# Changes to a nanobody designed against a DUF2325 domain-containing protein

The target was a DUF2325 domain-containing protein from Bacillota.

Target sequence: MSSILIVGGDRLGVIPEKLRAFGYTKVNHISGRKTKMVKKQIPYETNSILILTDYVNHNMLYSIKKQAANQKIPVYFAKRSWAYIEQSLKA

Starting nanobody, numbered sequentially along the chain: EVQLVESGGGLVQPGGSLRLSCVGSGRAFSDANVGWYRQAPGQEPEFLARILPDGDAAYADSVKGRFTISRDLAKSTVYLQMDYLKPEDTAVYYCNAFVRRRGKSAWGQGTQVTVSS

Co-folded model of the target and the binder:
């Protein structure tokens, strides 16, 4: 079972369902509108991080990227659209 | 599907060394990001080290300089060499393999490491 953390965006629509069909059976989300969560720790089971380039807090983005780099967790950037997300995951 | 078996745990005195092995199945294992974690009773698992398919590696600060992750592609095995072991290293050690292109991961069942006099 694999886990993906989505960072940014607001409402995700069908994105979590599509990610589960892709292979990520656990989908966590830190909304881009939650500015109070700047120091949020990445869940220990996180295999990949998807950053939605739409609305995302700058300090949150920095913290998440630093944590991912320190642990060599893959990070993907995409607009909030399955077409862009799928393209990024397959690159 | 990737399956993993950890081994190499045991009882060791403080200052001692152990080498853990994570044996993976299937051709997908060679493309996997492989990580080691440990969990003491009543605590969340802790990330220790990860090695990428290209051999690049990262370590948690708590083990940097004492633990070394490596991989042997011919044996489909990832190793965790643990030196200068301390009682606080006592835990169940798990490996995780993640194949990013397929979005699939697997965990081993764990191997116990006990560091005590």
């Amino acid at each position: 079972m694999s886990s993906i953390l989505i960072v940014g965006g607001d409402r995700l629509g069908v994105i979590p369902e599509k990610l589960r069909a892709f292979g990520y059976t656990k989908v966590n989300h830190i909304s881009g509108r939650k500015t109070k969560m700047v120091k949020k720790q990445i869940p220990y089971e996180t295999n990949s991080i998807l950053i939605l380039t739409d609305y995302v807090n700058h300090n949150m983005l920095y913290s998440i990227k630093k944590q991912a780099a320190n642990q060599k967790i893959p990070v993907y950037f995409a607009k909030r659209s399955w077409a862009y997300i799928e393209q990024s995951l397959k690159a | 599907e990737v399956q993993l078996v950890e081994s190499g745990g045991g009882l060791v005195q403080p200052g001692g060394s152990l080498r853990l092995s994570c044996v993976g199945s299937g051709r997908a294992f060679s493309d996997a990001n492989v990580g080691w974690y440990r969990q003491a009773p009543g605590q969340e698992p802790e990330f220790l080290a990860r090695i990428l398919p290209d051999g690049d590696a990262a370590y948690a600060d708590s083990v940097k300089g004492r633990f070394t992750i490596s991989r042997d592609l011919a044996k489909s095995t990832v190793y965790l060499q643990m030196d200068y072991l301390k009682p606080e290293d006592t835990a169940v050690y798990y490996c995780n393999a993640f194949v990013r292109r397929r979005g699939k991961s697997a965990w081993g069942q764990g191997t116990q490491v006990t560091v005590s006099s």

All structures and binding outcomes here came from prediction, not from measurement.

## Trial 1: D31->I + A58->G

D31->I + A58->G was expected to hurt binding badly. The binder's D31, in CDR1, had made no consistent contact, while A58, in CDR2, had rested against target Q71 and K72. The variant could not be placed reliably on the target. Glycine removes a methyl group and loosens the backbone, but so small a loss of contact did not readily explain the result.

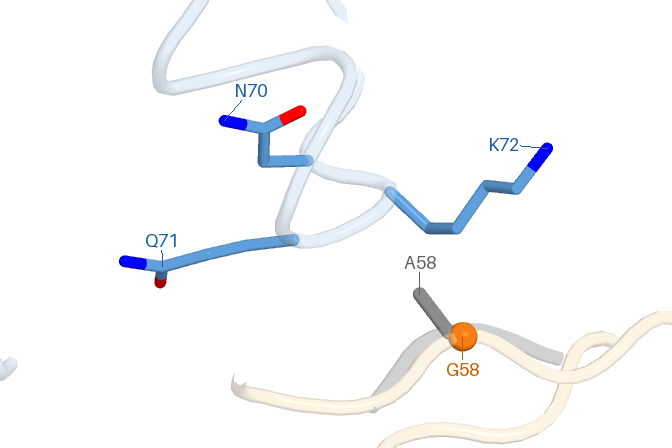
A58->G overlaid on the parent's pose near target N70, Q71 and K72, with the old side chain gray, the new one orange and target residues blue. Throughout, dashed lines are the polar contacts of just the one model drawn; the text counts only contacts that most of the models share.

## Trial 2: Y59->S + R100->M

With Y59->S + R100->M, the prediction was that binding would suffer greatly. Y59 in the binder's CDR2 had only grazed target N70, whereas R100 in CDR3 had hydrogen-bonded to target Y76. Methionine cannot donate such a bond. That loss may have mattered, but the variant's position was uncertain and the two changes could not be separated.

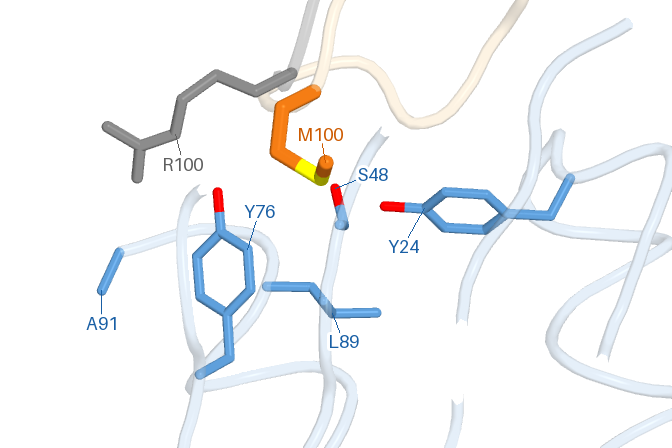
R100->M with target Y24, S48, Y76, L89 and A91.

## Trial 3: R50->S + N96->S

R50->S + N96->S was expected to do severe harm. The binder's R50, in CDR2, had hydrogen-bonded to the backbone of target Q71 and lain against K72, and N96, in CDR3, had hydrogen-bonded to target N47. No dependable binding arrangement emerged. Serine is polar too, but it may have been too short to reach these partners.

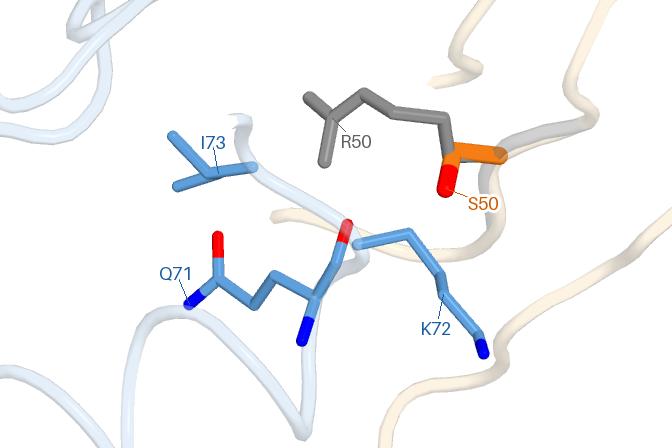
R50->S overlaid on the parent's pose beside target Q71, K72 and I73.

## Trial 4: A57->D + R102->W

Combining A57->D + R102->W was predicted to hurt heavily. Both binder residues had been peripheral, with A57 brushing target K72 and R102 brushing target F22 and G23. The changes added an acid to CDR2 and a bulky ring to CDR3, and left the complex poorly defined. Such faint original contacts did not explain the loss.

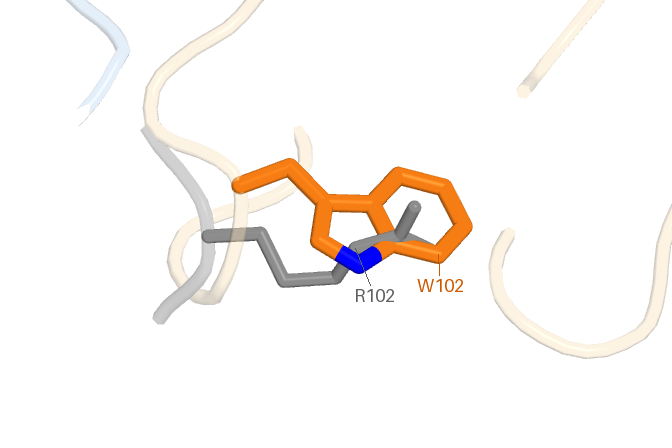
R102->W overlaid on the parent's pose, with no target residue near enough to draw.

## Trial 5: F98->L

F98->L alone was expected to hurt sharply. In the binder's CDR3, F98 had nestled against target S2, Y24 and N47, and with leucine there the nanobody had no convincing placement. Both side chains are hydrophobic, so the site probably needed the size or flat face of the ring.

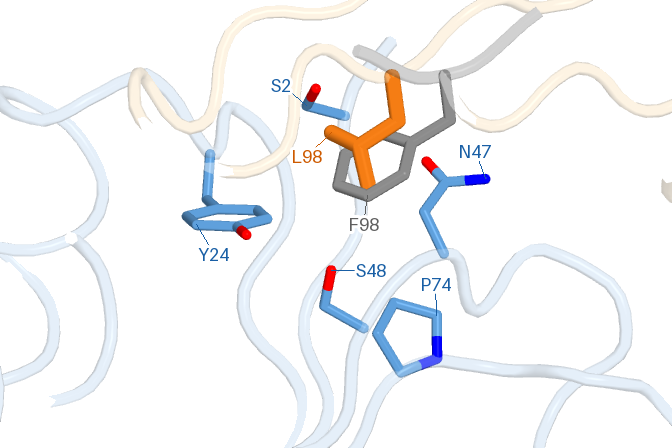
F98->L among target S2, Y24, N47, S48 and P74.

## Trial 6: G103->Y

G103->Y was expected to help binding. Glycine at this position of the binder's CDR3 had offered only a backbone hydrogen bond to target S2. Tyrosine kept that bond and also settled against target F22, G23 and Y24. Covering this partly aromatic patch plausibly supplied the gain, although that did not mean a ring was required. The variant became the parent sequence.

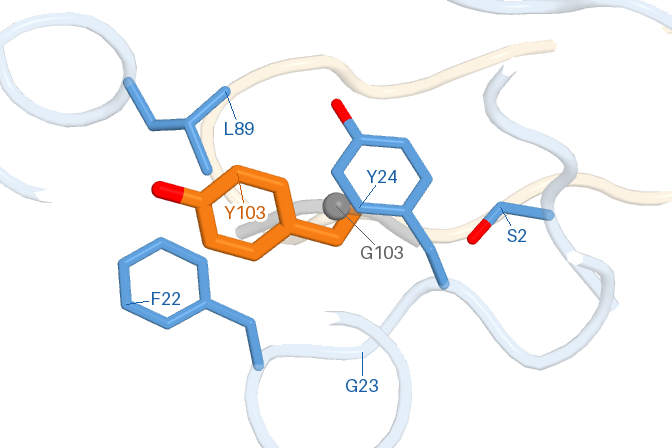
G103->Y with target S2, F22, G23, Y24 and L89.

## Trial 7: L52->D + A58->V

For L52->D + A58->V, the expected harm was large. In the binder's CDR2, L52 had leaned on target K72, and A58 on Q71 and K72. The variant's placement was unreliable. Aspartate may have been a poor partner for the lysine's hydrocarbon stem, or branched valine may have crowded the space that alanine had occupied.

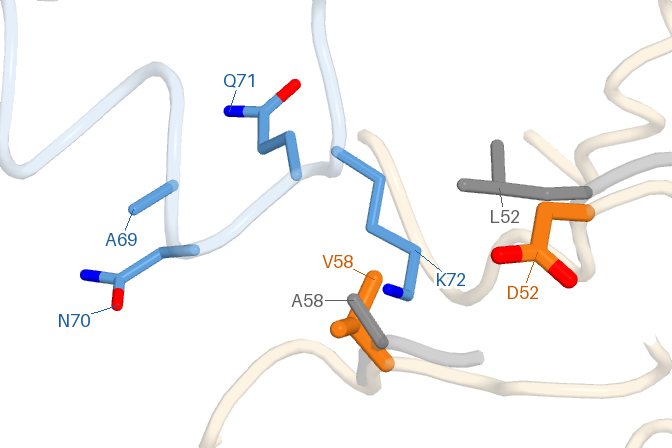
L52->D + A58->V near target A69, N70, Q71 and K72.

## Trial 8: R50->Y + Y59->V

R50->Y + Y59->V was predicted to hurt considerably, and it yielded no trustworthy model of the complex. The binder gave up Y59, which had skimmed target N70, and R50, with its bond to the Q71 backbone and its contact with K72. A rigid tyrosine might not reproduce arginine's reach and bonding geometry. Both positions had also changed in earlier damaging pairs, so neither could take the blame alone.

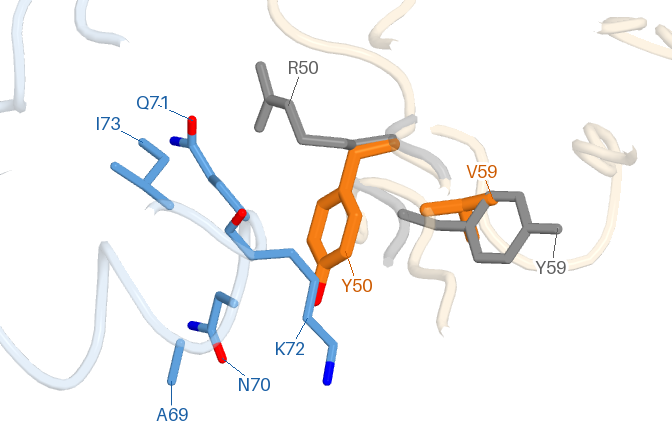
R50->Y + Y59->V overlaid on the parent's pose by target A69, N70, Q71, K72 and I73.

## Trial 9: L52->E

Binding was expected to be badly hurt by L52->E. The binder's new glutamate still lay against target K72, as leucine had, but formed no salt bridge with it. It probably paid the cost of shedding water without gaining a charged partner, and it may have repelled the binder's nearby D56. An opposite charge on the target was evidently not reason enough to add an acid.

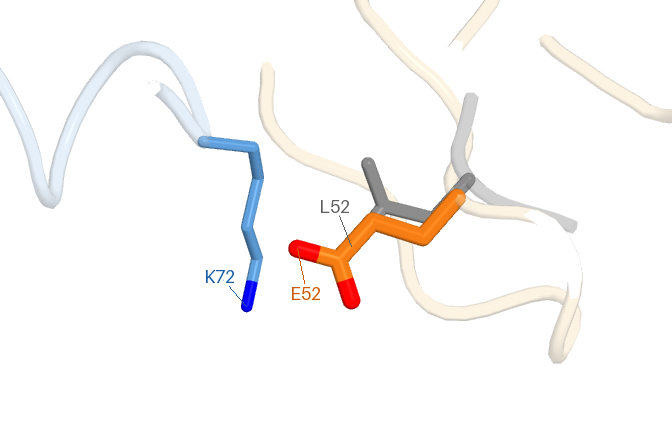
L52->E beside target K72.

## Trial 10: Y103->A + K104->S

The CDR3 pair Y103->A + K104->S was expected to help. The binder's A103 kept the backbone bond to target S2 and still met F22, G23 and Y24, suggesting that a small side chain was sufficient there. S104 made only glancing contact with S2, as lysine had. The contacts therefore did not explain the gain or assign it to either change. Both entered the parent sequence.

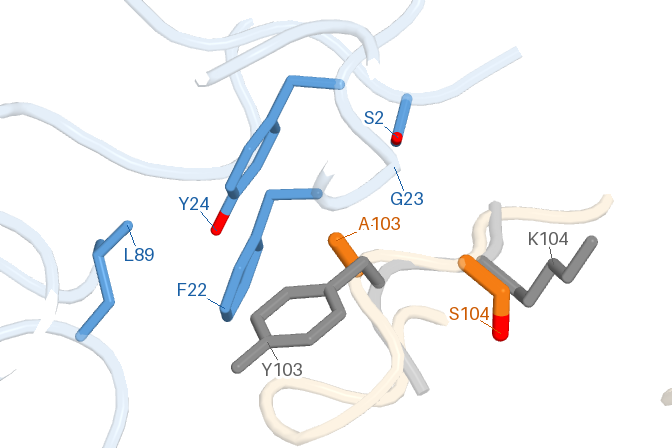
Y103->A + K104->S with target S2, F22, G23, Y24 and L89.

## Trial 11: A58->G + A103->P

A58->G + A103->P was expected to make little difference. The binder's G58 lost alanine's close fit against target Q71 and K72 and merely brushed N70 and K72. P103 stayed on target F22, G23 and Y24 but lost the bond to S2, consistent with proline's lack of a backbone NH. Elsewhere, binder Y37 gained contact with target Y44, and binder D56 drew against K72. Gains and losses may have balanced, and the parent sequence was kept.

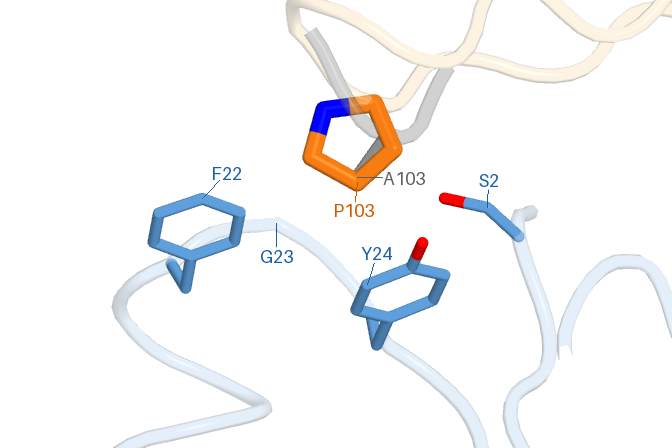
A103->P against target S2, F22, G23 and Y24.

## Trial 12: R102->Y

R102->Y was predicted neither to help nor to hurt appreciably. The binder's arginine had grazed target F22 and G23, and tyrosine grazed only F22. This CDR3 position seemed too peripheral for its charge or a ring to count for much. The change was not carried forward.

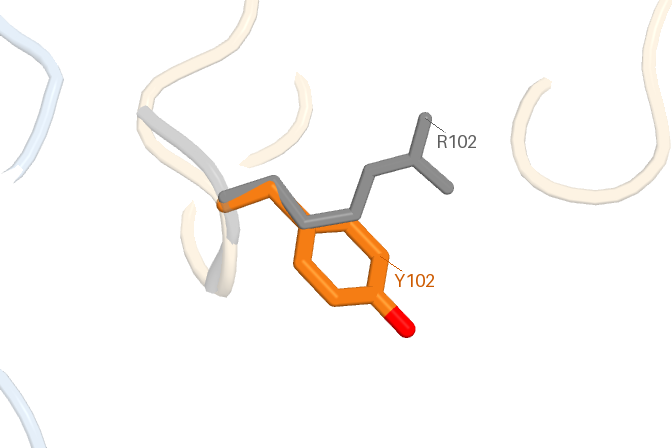
R102->Y, with no target residue close enough to show.

## Trial 13: D31->I

On its own, D31->I left expected binding essentially unchanged. Neither side chain at this position of the binder's CDR1 held a contact with the target, and the change was dropped. Both changes from trial 1 had now been tolerated separately, so that earlier loss may have depended on their combination or on the earlier parent sequence.

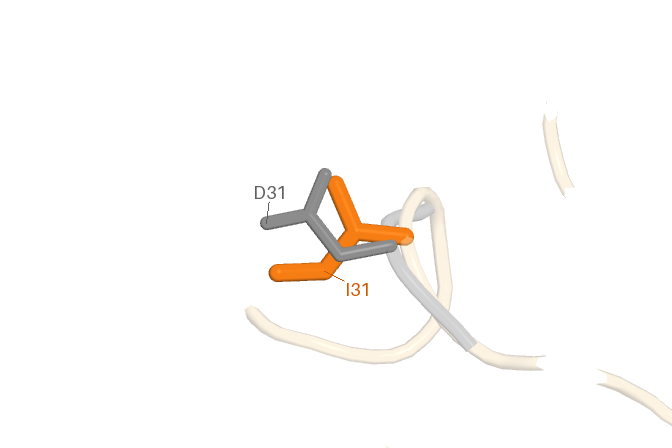
D31->I, with no target residue within drawing range.

## Trial 14: D56->S + S105->G

Little net effect was expected from D56->S + S105->G. The binder's D56 had formed a salt bridge with target K72, which serine hardly reached, and R50 also lost its close contact with K72. S105 had touched target S2 and shared a backbone hydrogen bond with M1, whereas glycine only skimmed them. In possible compensation, binder N96 regained a hydrogen bond to target N47, and binder W107 met target E45. The parent sequence stayed as it was.

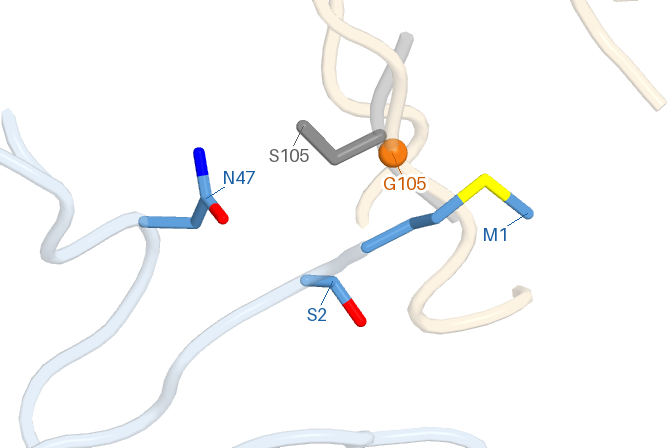
S105->G near target M1, S2 and N47.

## Trial 15: N33->D + A103->P

N33->D + A103->P was expected to help, and it became the parent sequence. In the binder's CDR1, N33 had lightly touched target K72 and P74, while D33 brushed only P74. P103 gave up alanine's backbone bond to target S2 but fitted against S2, F22, G23 and Y24. Binder S105 gained a backbone bond to S2, while F98 lost contact with S2 and R100 lost its bond to target Y76.

Proline may have stiffened CDR3 in a useful shape, and aspartate may have complemented nearby positive charge. However, proline had brought no net gain alongside A58->G, and D33 was never tried alone, so the credit belonged to the pair.

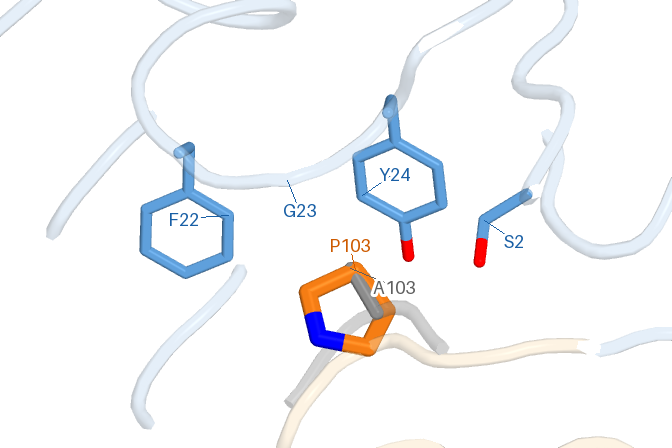
A103->P beside target S2, F22, G23 and Y24.

## Trial 16: R50->I + F98->L

R50->I + F98->L was expected to hurt severely. Isoleucine could not replace the hydrogen bond from the binder's R50 to the backbone of target Q71, and leucine removed the ring that had rested on target Y24 and N47. The variant found no reliable position. Since F98->L had been very damaging alone, the cost of losing R50 remained uncertain.

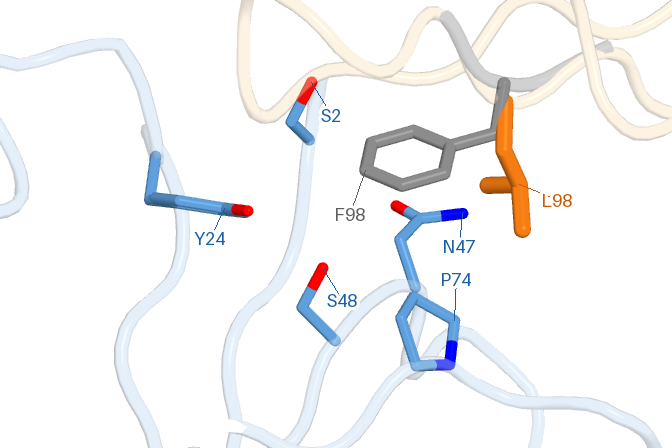
F98->L overlaid on the parent's pose among target S2, Y24, N47, S48 and P74.

## Trial 17: F98->L + P103->L

With F98->L + P103->L, binding was expected to be greatly hurt. The binder's F98 had contacted target Y24 and N47, and P103 had covered S2, F22, G23 and Y24. The variant's arrangement on the target was unresolved. Losing the phenylalanine could have been enough, so this said little about leucine at 103.

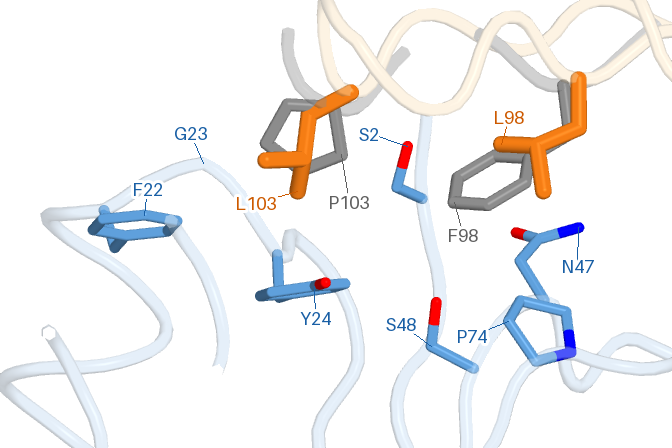
F98->L + P103->L with target S2, F22, G23, Y24, N47, S48 and P74.

## What this target wants from a binder

The best design came from trial 15 and differed from the start by N33->D + G103->P + K104->S. It had a confidently modelled interface and was predicted to bind far better than the starting nanobody.

Final sequence: EVQLVESGGGLVQPGGSLRLSCVGSGRAFSDADVGWYRQAPGQEPEFLARILPDGDAAYADSVKGRFTISRDLAKSTVYLQMDYLKPEDTAVYYCNAFVRRRPSSAWGQGTQVTVSS

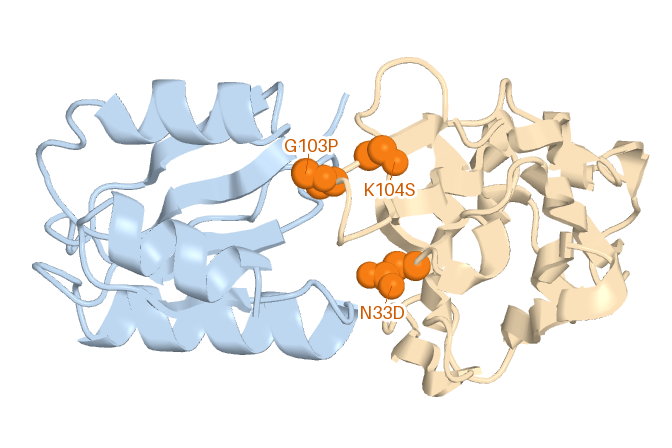
The whole final complex, with the target pale blue, the binder pale orange and side chains that differ from the start as orange spheres.

In CDR3, the predictions favored phenylalanine at 98 against target Y24 and N47; every variant with leucine there fared much worse. At 103 they favored a side chain covering target F22, G23 and Y24. Tyrosine improved on glycine, and alanine and proline each served in improved pairs. The backbones of binder residues 104 and 105 hydrogen-bonded to target S2, while R100 ended up against target P74 and did not need its bond to Y76.

In CDR2, the predictions favored surrounding target Q71 and K72 with a hydrophobic L52, a small residue at 58 and a long hydrogen-bond donor in R50, although R50 was never changed alone. D56 supplied a salt bridge to K72 that could be lost without net harm in one pair. The binder's framework added untested nonpolar contacts, with P45 and W107 on target Y44 and F47 on Q71.

The predictions argued most clearly against leucine at binder position 98 and an acid at 52, and more tentatively against replacing R50. Single changes at the outlying positions 31 and 102 offered no expected benefit.